# Side-chain choices in a nanobody against BU488

The target was the UPF0250 protein BU488 from Buchnera aphidicola subsp. Acyrthosiphon pisum. The site on it spanned several strands, nearby loops and one side of a helix.

Target sequence: MKTKLREMLRFPCFFTYKIIGLAQPELIDQIIKVIQIQIPGDYTPQVKSSNRGNYLSVSITICAKNFEQIECLYHEISKINIVRMVL

Starting nanobody (VHH) sequence: QVQLVESGGGVVQPGRSLRLSCAASGFSISSYYLGWYRQAPGKQRELVASIDPSGIITNYADSVKGRFTISRDNSKNTMYLQMNSLKPEDTAVYYCATLGWSEDDGFVAEHWGQGTQVTVSS

A model of the two together, with the target as the first chain:
Amino acid sequence: MKTKLREMLRFPCFFTYKIIGLAQPELIDQIIKVIQIQIPGDYTPQVKSSNRGNYLSVSITICAKNFEQIECLYHEISKINIVRMVL
Amino acid sequence: QVQLVESGGGVVQPGRSLRLSCAASGFSISSYYLGWYRQAPGKQRELVASIDPSGIITNYADSVKGRFTISRDNSKNTMYLQMNSLKPEDTAVYYCATLGWSEDDGFVAEHWGQGTQVTVSS
Repeated sequence: MKTKLREMLRFPCFFTYKIIGLAQPELIDQIIKVIQIQIPGDYTPQVKSSNRGNYLSVSITICAKNFEQIECLYHEISKINIVRMVL
Repeated sequence: QVQLVESGGGVVQPGRSLRLSCAASGFSISSYYLGWYRQAPGKQRELVASIDPSGIITNYADSVKGRFTISRDNSKNTMYLQMNSLKPEDTAVYYCATLGWSEDDGFVAEHWGQGTQVTVSS
């Protein structure tokens, strides 16, 4: 994934993560906190619940300066204990 | 042709270890979440471990936490399951699978292997 994205993207660009995590109150805030450390800004995540309500799908768009920012945020979001999938 | 092939199963005594391998062909695993499922006799197939494309997100069923370790080597197009301190309850057919997301069902298996038998008996 990483090498393929590096070749496909021109920077700066808007990049959207889709993050699947447990439906816990802190999920969205933890994602935004991680993103704010690297790219301060006002974020309005798009949030969907799974049909059974156990998971949230959080879509969030950043303005990335380079591929290294995309890679770093992927890793940092993935370290959140209640995150299950970063797409 | 897309194919997943498990290997490394066998018959072992309780307390011993086995390492399962899952070799993929016909596609690259590098962009997939992967998982190990097992199906014990008379039971439904259950997800026992999962791993993200870069190996950062791992998850385990409670029954195997601390004993099983999932890993991957994208350069060899292979996933592994290290199974330590095996118990008779671990007796099952073990399957590797690629994992996707369904808003209706959550995590779902998309491609399956044919399975490898693990038998833990005294």

All structures and binding effects described here were model predictions, and none was an experimental finding. Numbering runs sequentially along each chain, without an antibody scheme, and residues belong to the binder unless marked as the target's. Each variant was made from the best design so far, the incumbent, and compared with it.

## CDR1 and CDR3 along the strands

With Y33P, P53I and E103G, one replacement in each binding loop (CDR), the nanobody was predicted to bind less strongly. Y33 had rested against target M85 and hydrogen-bonded to the backbone of target V86, P53 had grazed target Y74, and E103 had paired backbones with target N51. Proline cannot supply tyrosine's hydrogen bond, but the variant had no reliable pose and no single replacement could be blamed.

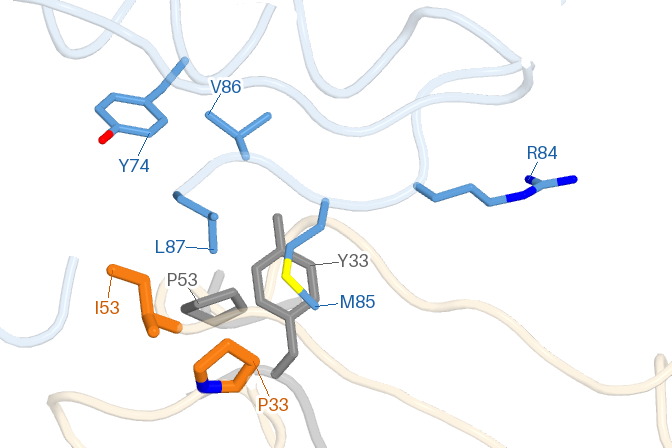
Y33P and P53I near target Y74, M85 and V86, with old side chains gray, new ones orange and target residues blue. The close-ups each come from a single predicted structure, whose polar contacts are dashed; the text goes by what most predictions agree on, which may be fewer bonds.

For predicted binding, E103Y alone was roughly neutral, and it was not kept. A backbone bond like the one to target N51 needs no particular side chain, which might explain the tolerance, although the new pose was uncertain.

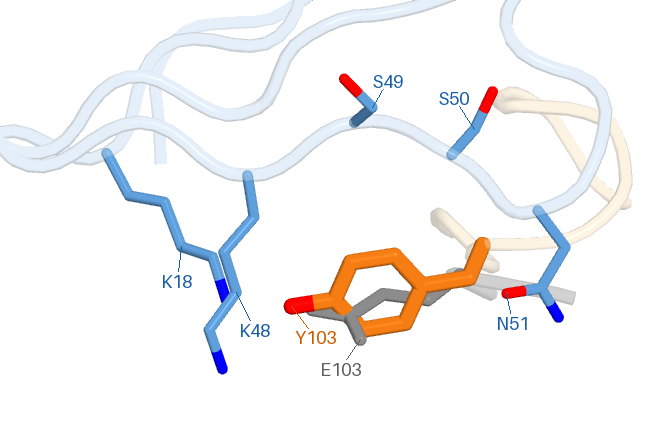
E103Y near target K18, K48 and N51.

What Y33L did to computed binding was weaken it. The variant could not be placed confidently, but leucine lacks both the ring and the hydroxyl that presumably suited target M85 and V86.

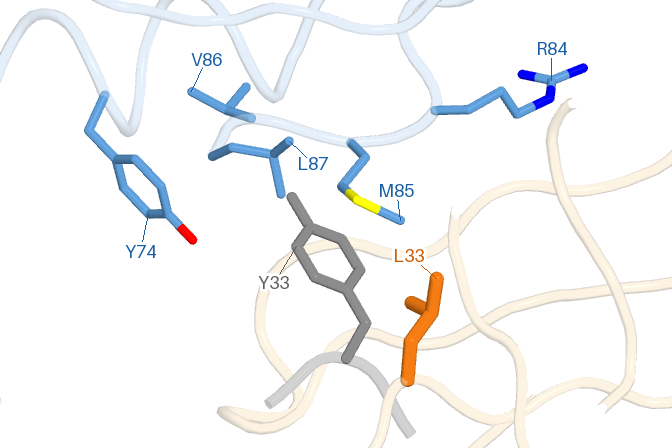
Y33L near target M85, V86 and L87.

## The helix, the terminal strand and the periphery

If tested, I56V in CDR2 was expected to come out ahead of the incumbent, and it was carried forward. The shorter valine gave up isoleucine's contact with target H75, while hydrogen bonds appeared from Y33 to target Y74 and from the D104 backbone to target N51. Less bulk beside the helix may have let the other loops settle better.

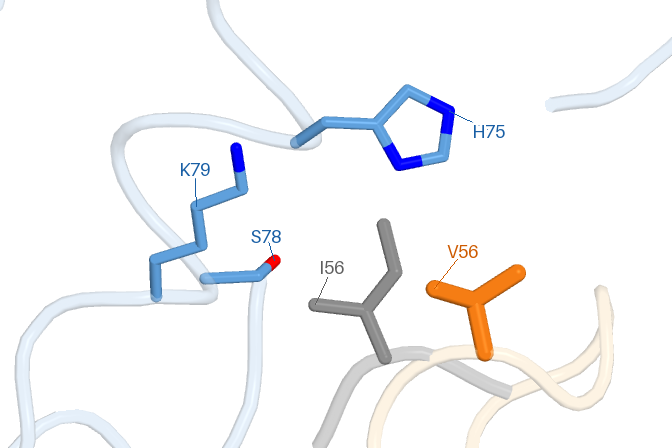
I56V near target H75, S78 and K79.

With Y33V, the modelled hold on the target loosened greatly. The tyrosine had linked target Y74 on the helix with target M85 and V86 on the terminal strand. No dependable pose emerged, but a short, nonpolar valine probably could not span that gap.

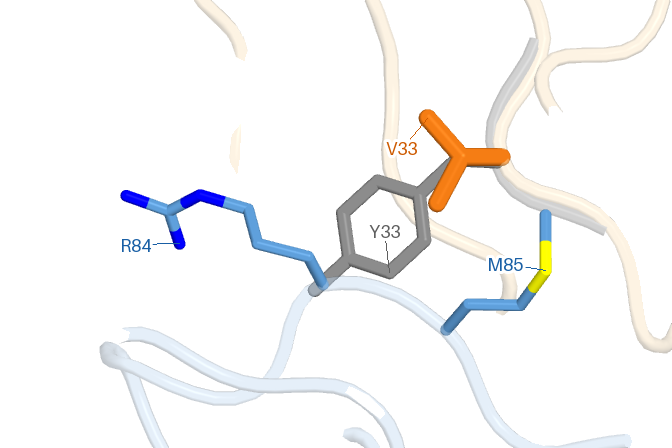
Y33V near target R84 and M85, with the old binder laid onto the new pose.

With Y33L included, now alongside V56, the binder was predicted to underperform the incumbent by a wide margin. Its placement was again unresolved, and the loss suggested that hydrophobic bulk alone could not replace tyrosine's packing and hydrogen bonds.

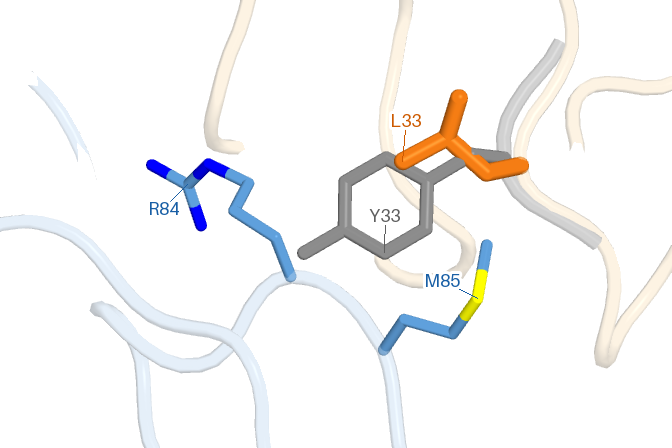
Y33L near target R84 and M85, with the old binder superimposed on the new pose.

Given E110D in CDR3, the nanobody was expected to bind about as strongly, so the incumbent stayed. Neither acid made lasting contact with the target. Elsewhere, E103 gained packing against target K48, while N59 let go of target R84.

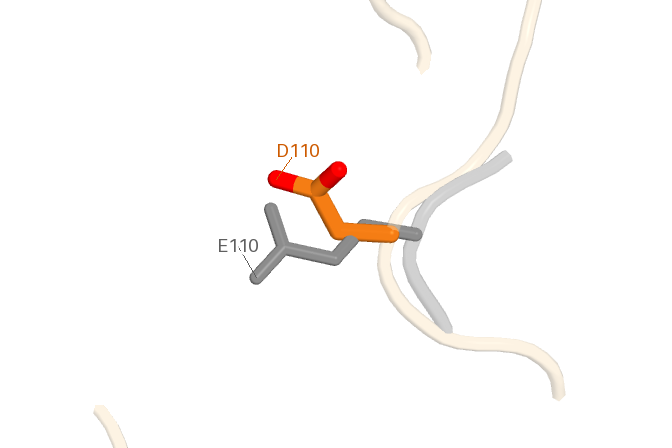
E110D, with no target residue close enough to draw.

For computed binding, Y33M, P53V and D104N together were highly detrimental. They altered the tyrosine, the proline near target Y74 and the residue whose backbone bonded to target N51. Losing Y33 was a plausible cause given the single replacements, but there was no trustworthy pose to inspect.

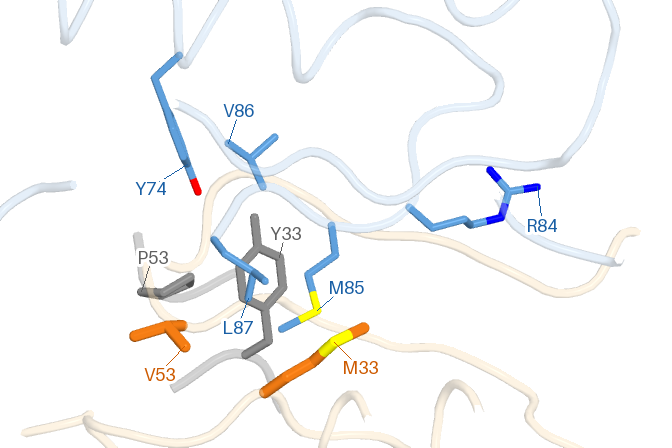
Y33M and P53V near target Y74, M85 and V86.

## CDR2 and CDR3 across the site

The joint effect of S54F, I57L and E103D was to strengthen predicted binding, and all three entered the incumbent. Where serine had only brushed target M1 and H75, F54 packed against target M1, K2 and Y74. L57 kept isoleucine's contact with target S78 and also reached target V83, R84 and M85.

The pose shifted, and Y33 lost its bond to target Y74. E103 had by then formed a salt bridge with target K18 and a hydrogen bond with target S57; D103 instead met target S50 and bonded to the backbone of target N51. Broader nonpolar burial by CDR2 may have helped, but no replacement was isolated.

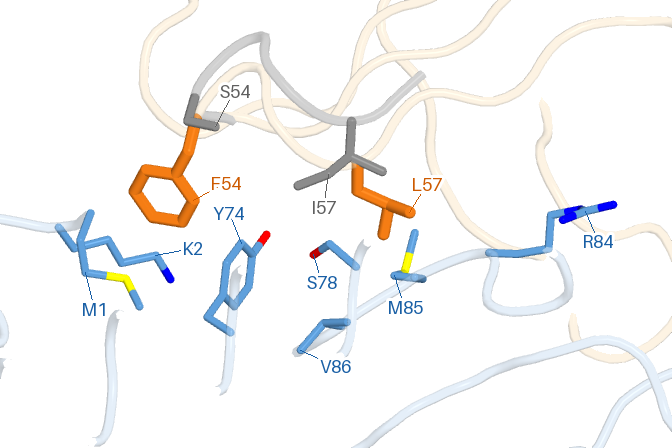
I57L and S54F near target M1, K2, Y74, S78 and M85.

S28T in CDR1 was expected to finish level with the incumbent and was not adopted. Neither serine nor threonine engaged the target steadily, and the packing lost at V56 and L57 had little apparent cost.

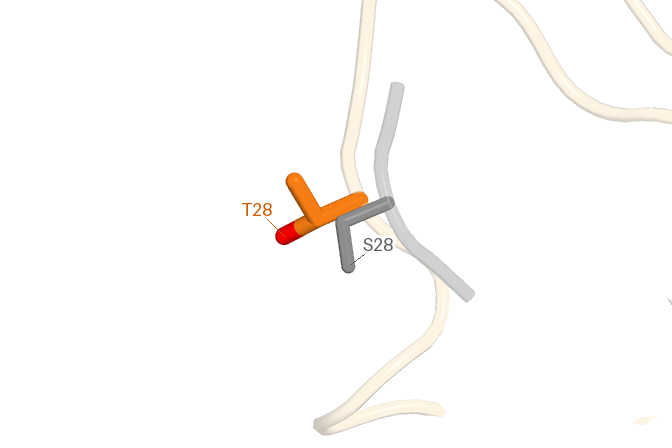
S28T, with no target residue within drawing distance.

With F107L in CDR3, the predicted grip loosened sharply. Phenylalanine had lain against target M85, and leucine touched both target Y55 and M85. F54, L57 and W101 lost some packing while other contacts formed, so the contacts did not explain so large a drop.

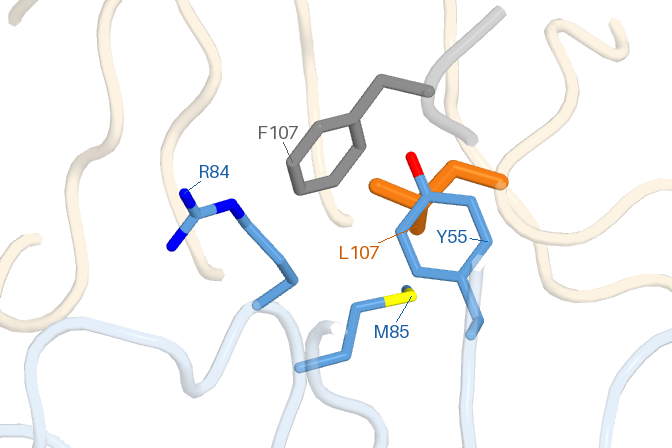
F107L near target Y55, R84 and M85.

Carrying F54M, the binder was predicted to track the incumbent closely, and F54 stayed. Methionine covered the same target residues, M1, K2 and Y74, suggesting that this patch needed nonpolar bulk more than a ring.

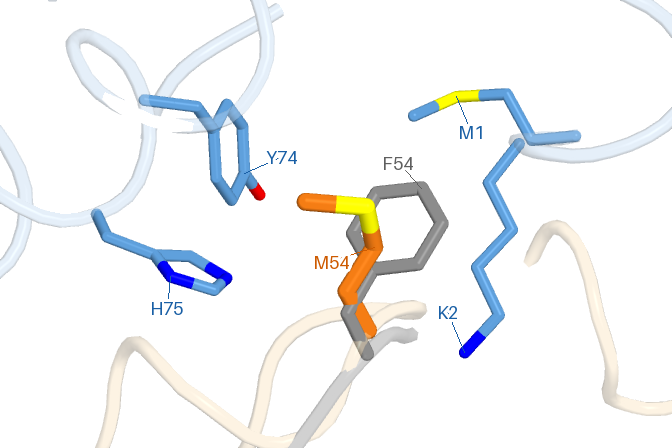
F54M near target M1, K2 and Y74.

Changed by F54W, D103G and G106F, the nanobody was expected to bind far less strongly. W54 kept phenylalanine's partners and added a hydrogen bond to target Y74, and F106 pressed against target Y55, which glycine had only skimmed. However, G103 hardly reached target S50 and N51, and W101 lost target R84 and M85. Moving a flexible glycine within CDR3 may have disturbed the loop, though the three effects could not be separated.

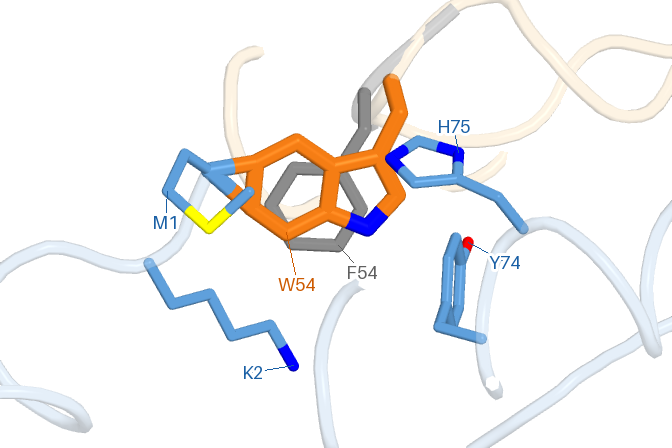
F54W near target M1, K2 and Y74.

As far as modelled binding went, V56F was detrimental. The ring met target Y74 and H75, as valine had in the incumbent, but F54 lost target K2 and L57 lost target S78. Despite gains elsewhere, the extra bulk may have displaced these neighbors, consistent with the earlier preference for valine over isoleucine.

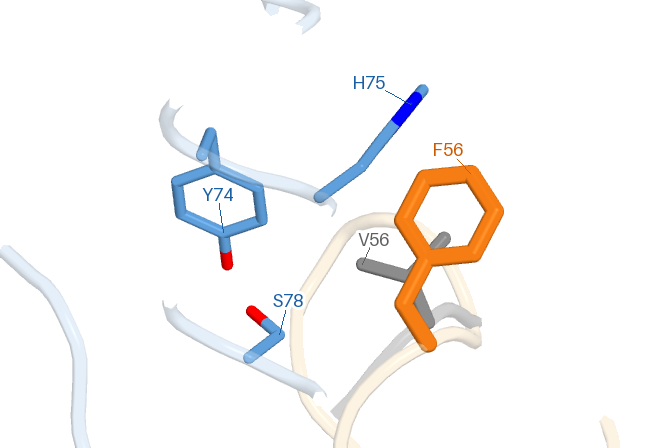
V56F near target Y74, H75 and S78.

## CDR3 against the strands and adjoining loop

What D104R, G106L and F107Q did to predicted binding was weaken it severely. D104 had leaned on target R52, whereas R104 paired backbones with target N51. L106 reached target Y55 and M85, while Q107 lost phenylalanine's contact with target M85. Reversing a charge near an arginine or putting a polar group at a nonpolar patch could each have contributed.

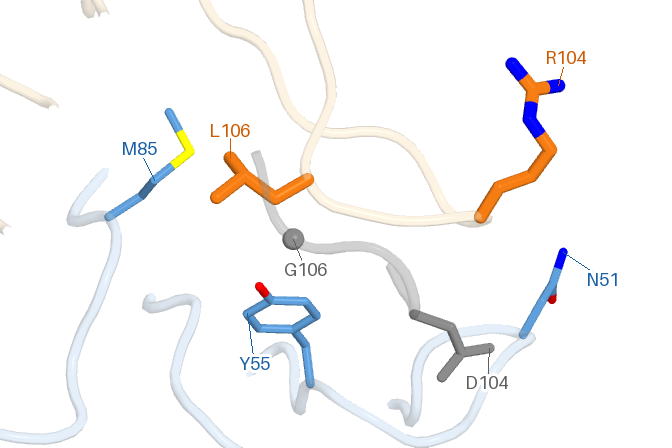
D104R and G106L near target N51, Y55 and M85, with the old binder laid onto the new pose.

In a test, F107I was expected to come out level with the incumbent, so F107 remained. Isoleucine retained target M85 and added target Y55 and R84. A ring therefore seemed dispensable, and the contrast with leucine hinted that exact shape mattered.

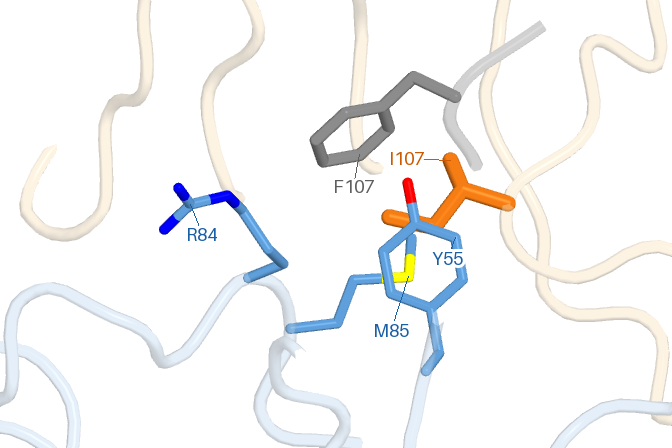
F107I near target Y55, R84 and M85.

With D104Q, the computed hold loosened. Contact with target R52 gave way to a bond from the Q104 backbone to target N51, and CDR2 packing was rearranged. Removing a negative charge near that arginine was one possible cost.

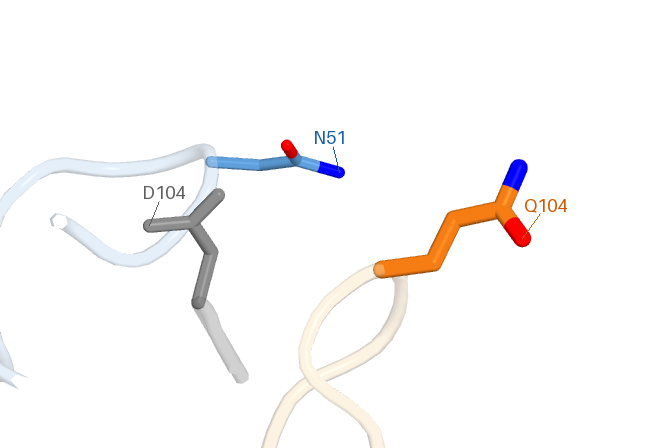
D104Q near target N51, with the old binder superimposed on the new pose.

## The helix face and neighboring strands

With L57Y included, the binder was predicted to outbind the incumbent by a large margin, and it took the incumbent's place. Leucine had touched target S78, V83, R84 and M85. In a shifted pose, tyrosine lay along the helix against target Y74, H75, S78 and K79, hydrogen-bonding to that histidine. A broad ring with a polar tip plausibly suited this partly polar surface. V56 left the helix, while Y33 gained target L87 and W101 gained target S50 and S57.

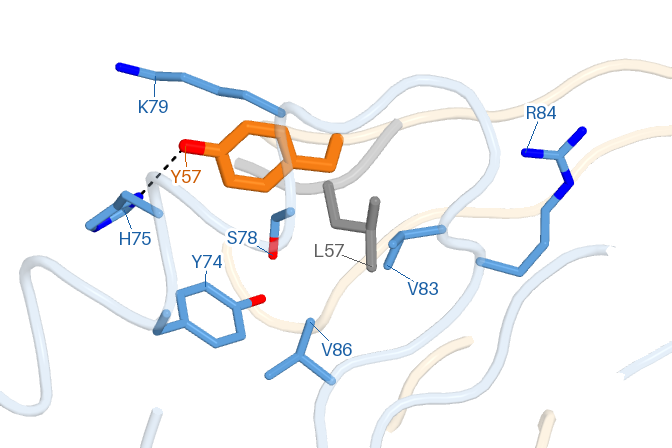
L57Y near target Y74, H75, S78 and K79.

After I29L, Y33P and D103G, the nanobody was predicted to bind much less strongly. I29 had made no stable target contact, but Y33 had held the terminal strand, and D103 had come to form salt bridges with target K18 and K48. Proline and glycine could not supply those side-chain interactions, although without a credible pose the cause remained an inference.

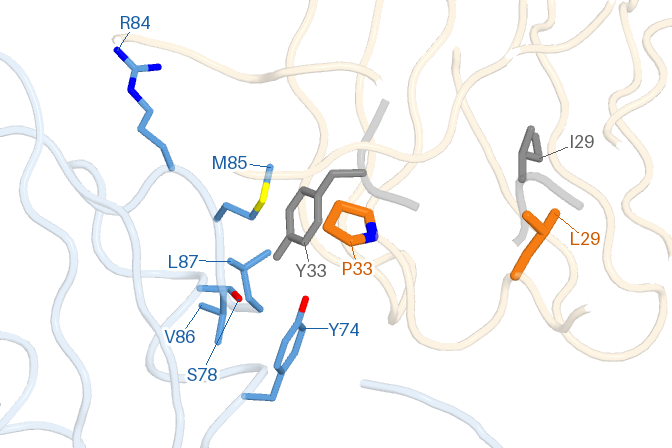
Y33P and I29L near target M85, V86 and L87.

## The whole interface

The best design carried S54F, I56V, I57Y and E103D relative to the start. Its predicted binding was far better, and its interface was modelled with confidence.

Final sequence: QVQLVESGGGVVQPGRSLRLSCAASGFSISSYYLGWYRQAPGKQRELVASIDPFGVYTNYADSVKGRFTISRDNSKNTMYLQMNSLKPEDTAVYYCATLGWSDDDGFVAEHWGQGTQVTVSS

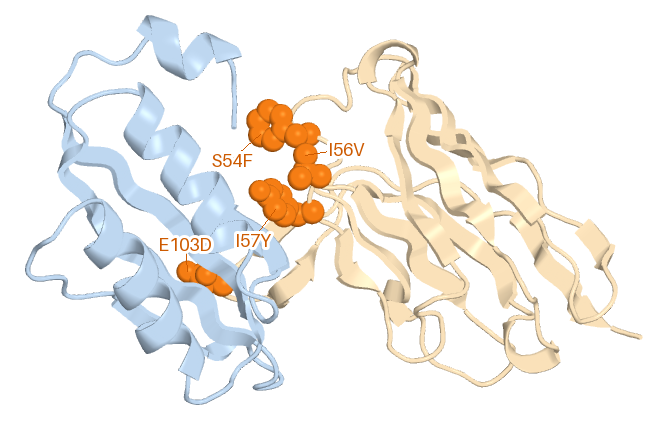
The final complex, with the target pale blue, the binder pale orange and side chains that differ from the start as orange spheres.

The predictions favored a binder that gripped both helix and strands. They called for tyrosine at 33 against target M85, V86 and L87, and tyrosine at 57 along the helix. A sizeable nonpolar side chain at 54, phenylalanine or methionine, suited target M1 and Y74, with a small valine at 56. D52 and N59, never varied, added hydrogen bonds to target Y74 and R84 respectively.

On the strands, the unvaried W101 joined F107 against target I20 and Y55, with isoleucine tolerated at 107 in an earlier pose. An acid at 103 complemented target K18 and K48, though its own benefit was never isolated. The predictions argued against replacing Y33, enlarging residue 56, putting leucine at 107 or exchanging D104 for glutamine, and they offered no gain from conservative replacements away from the interface.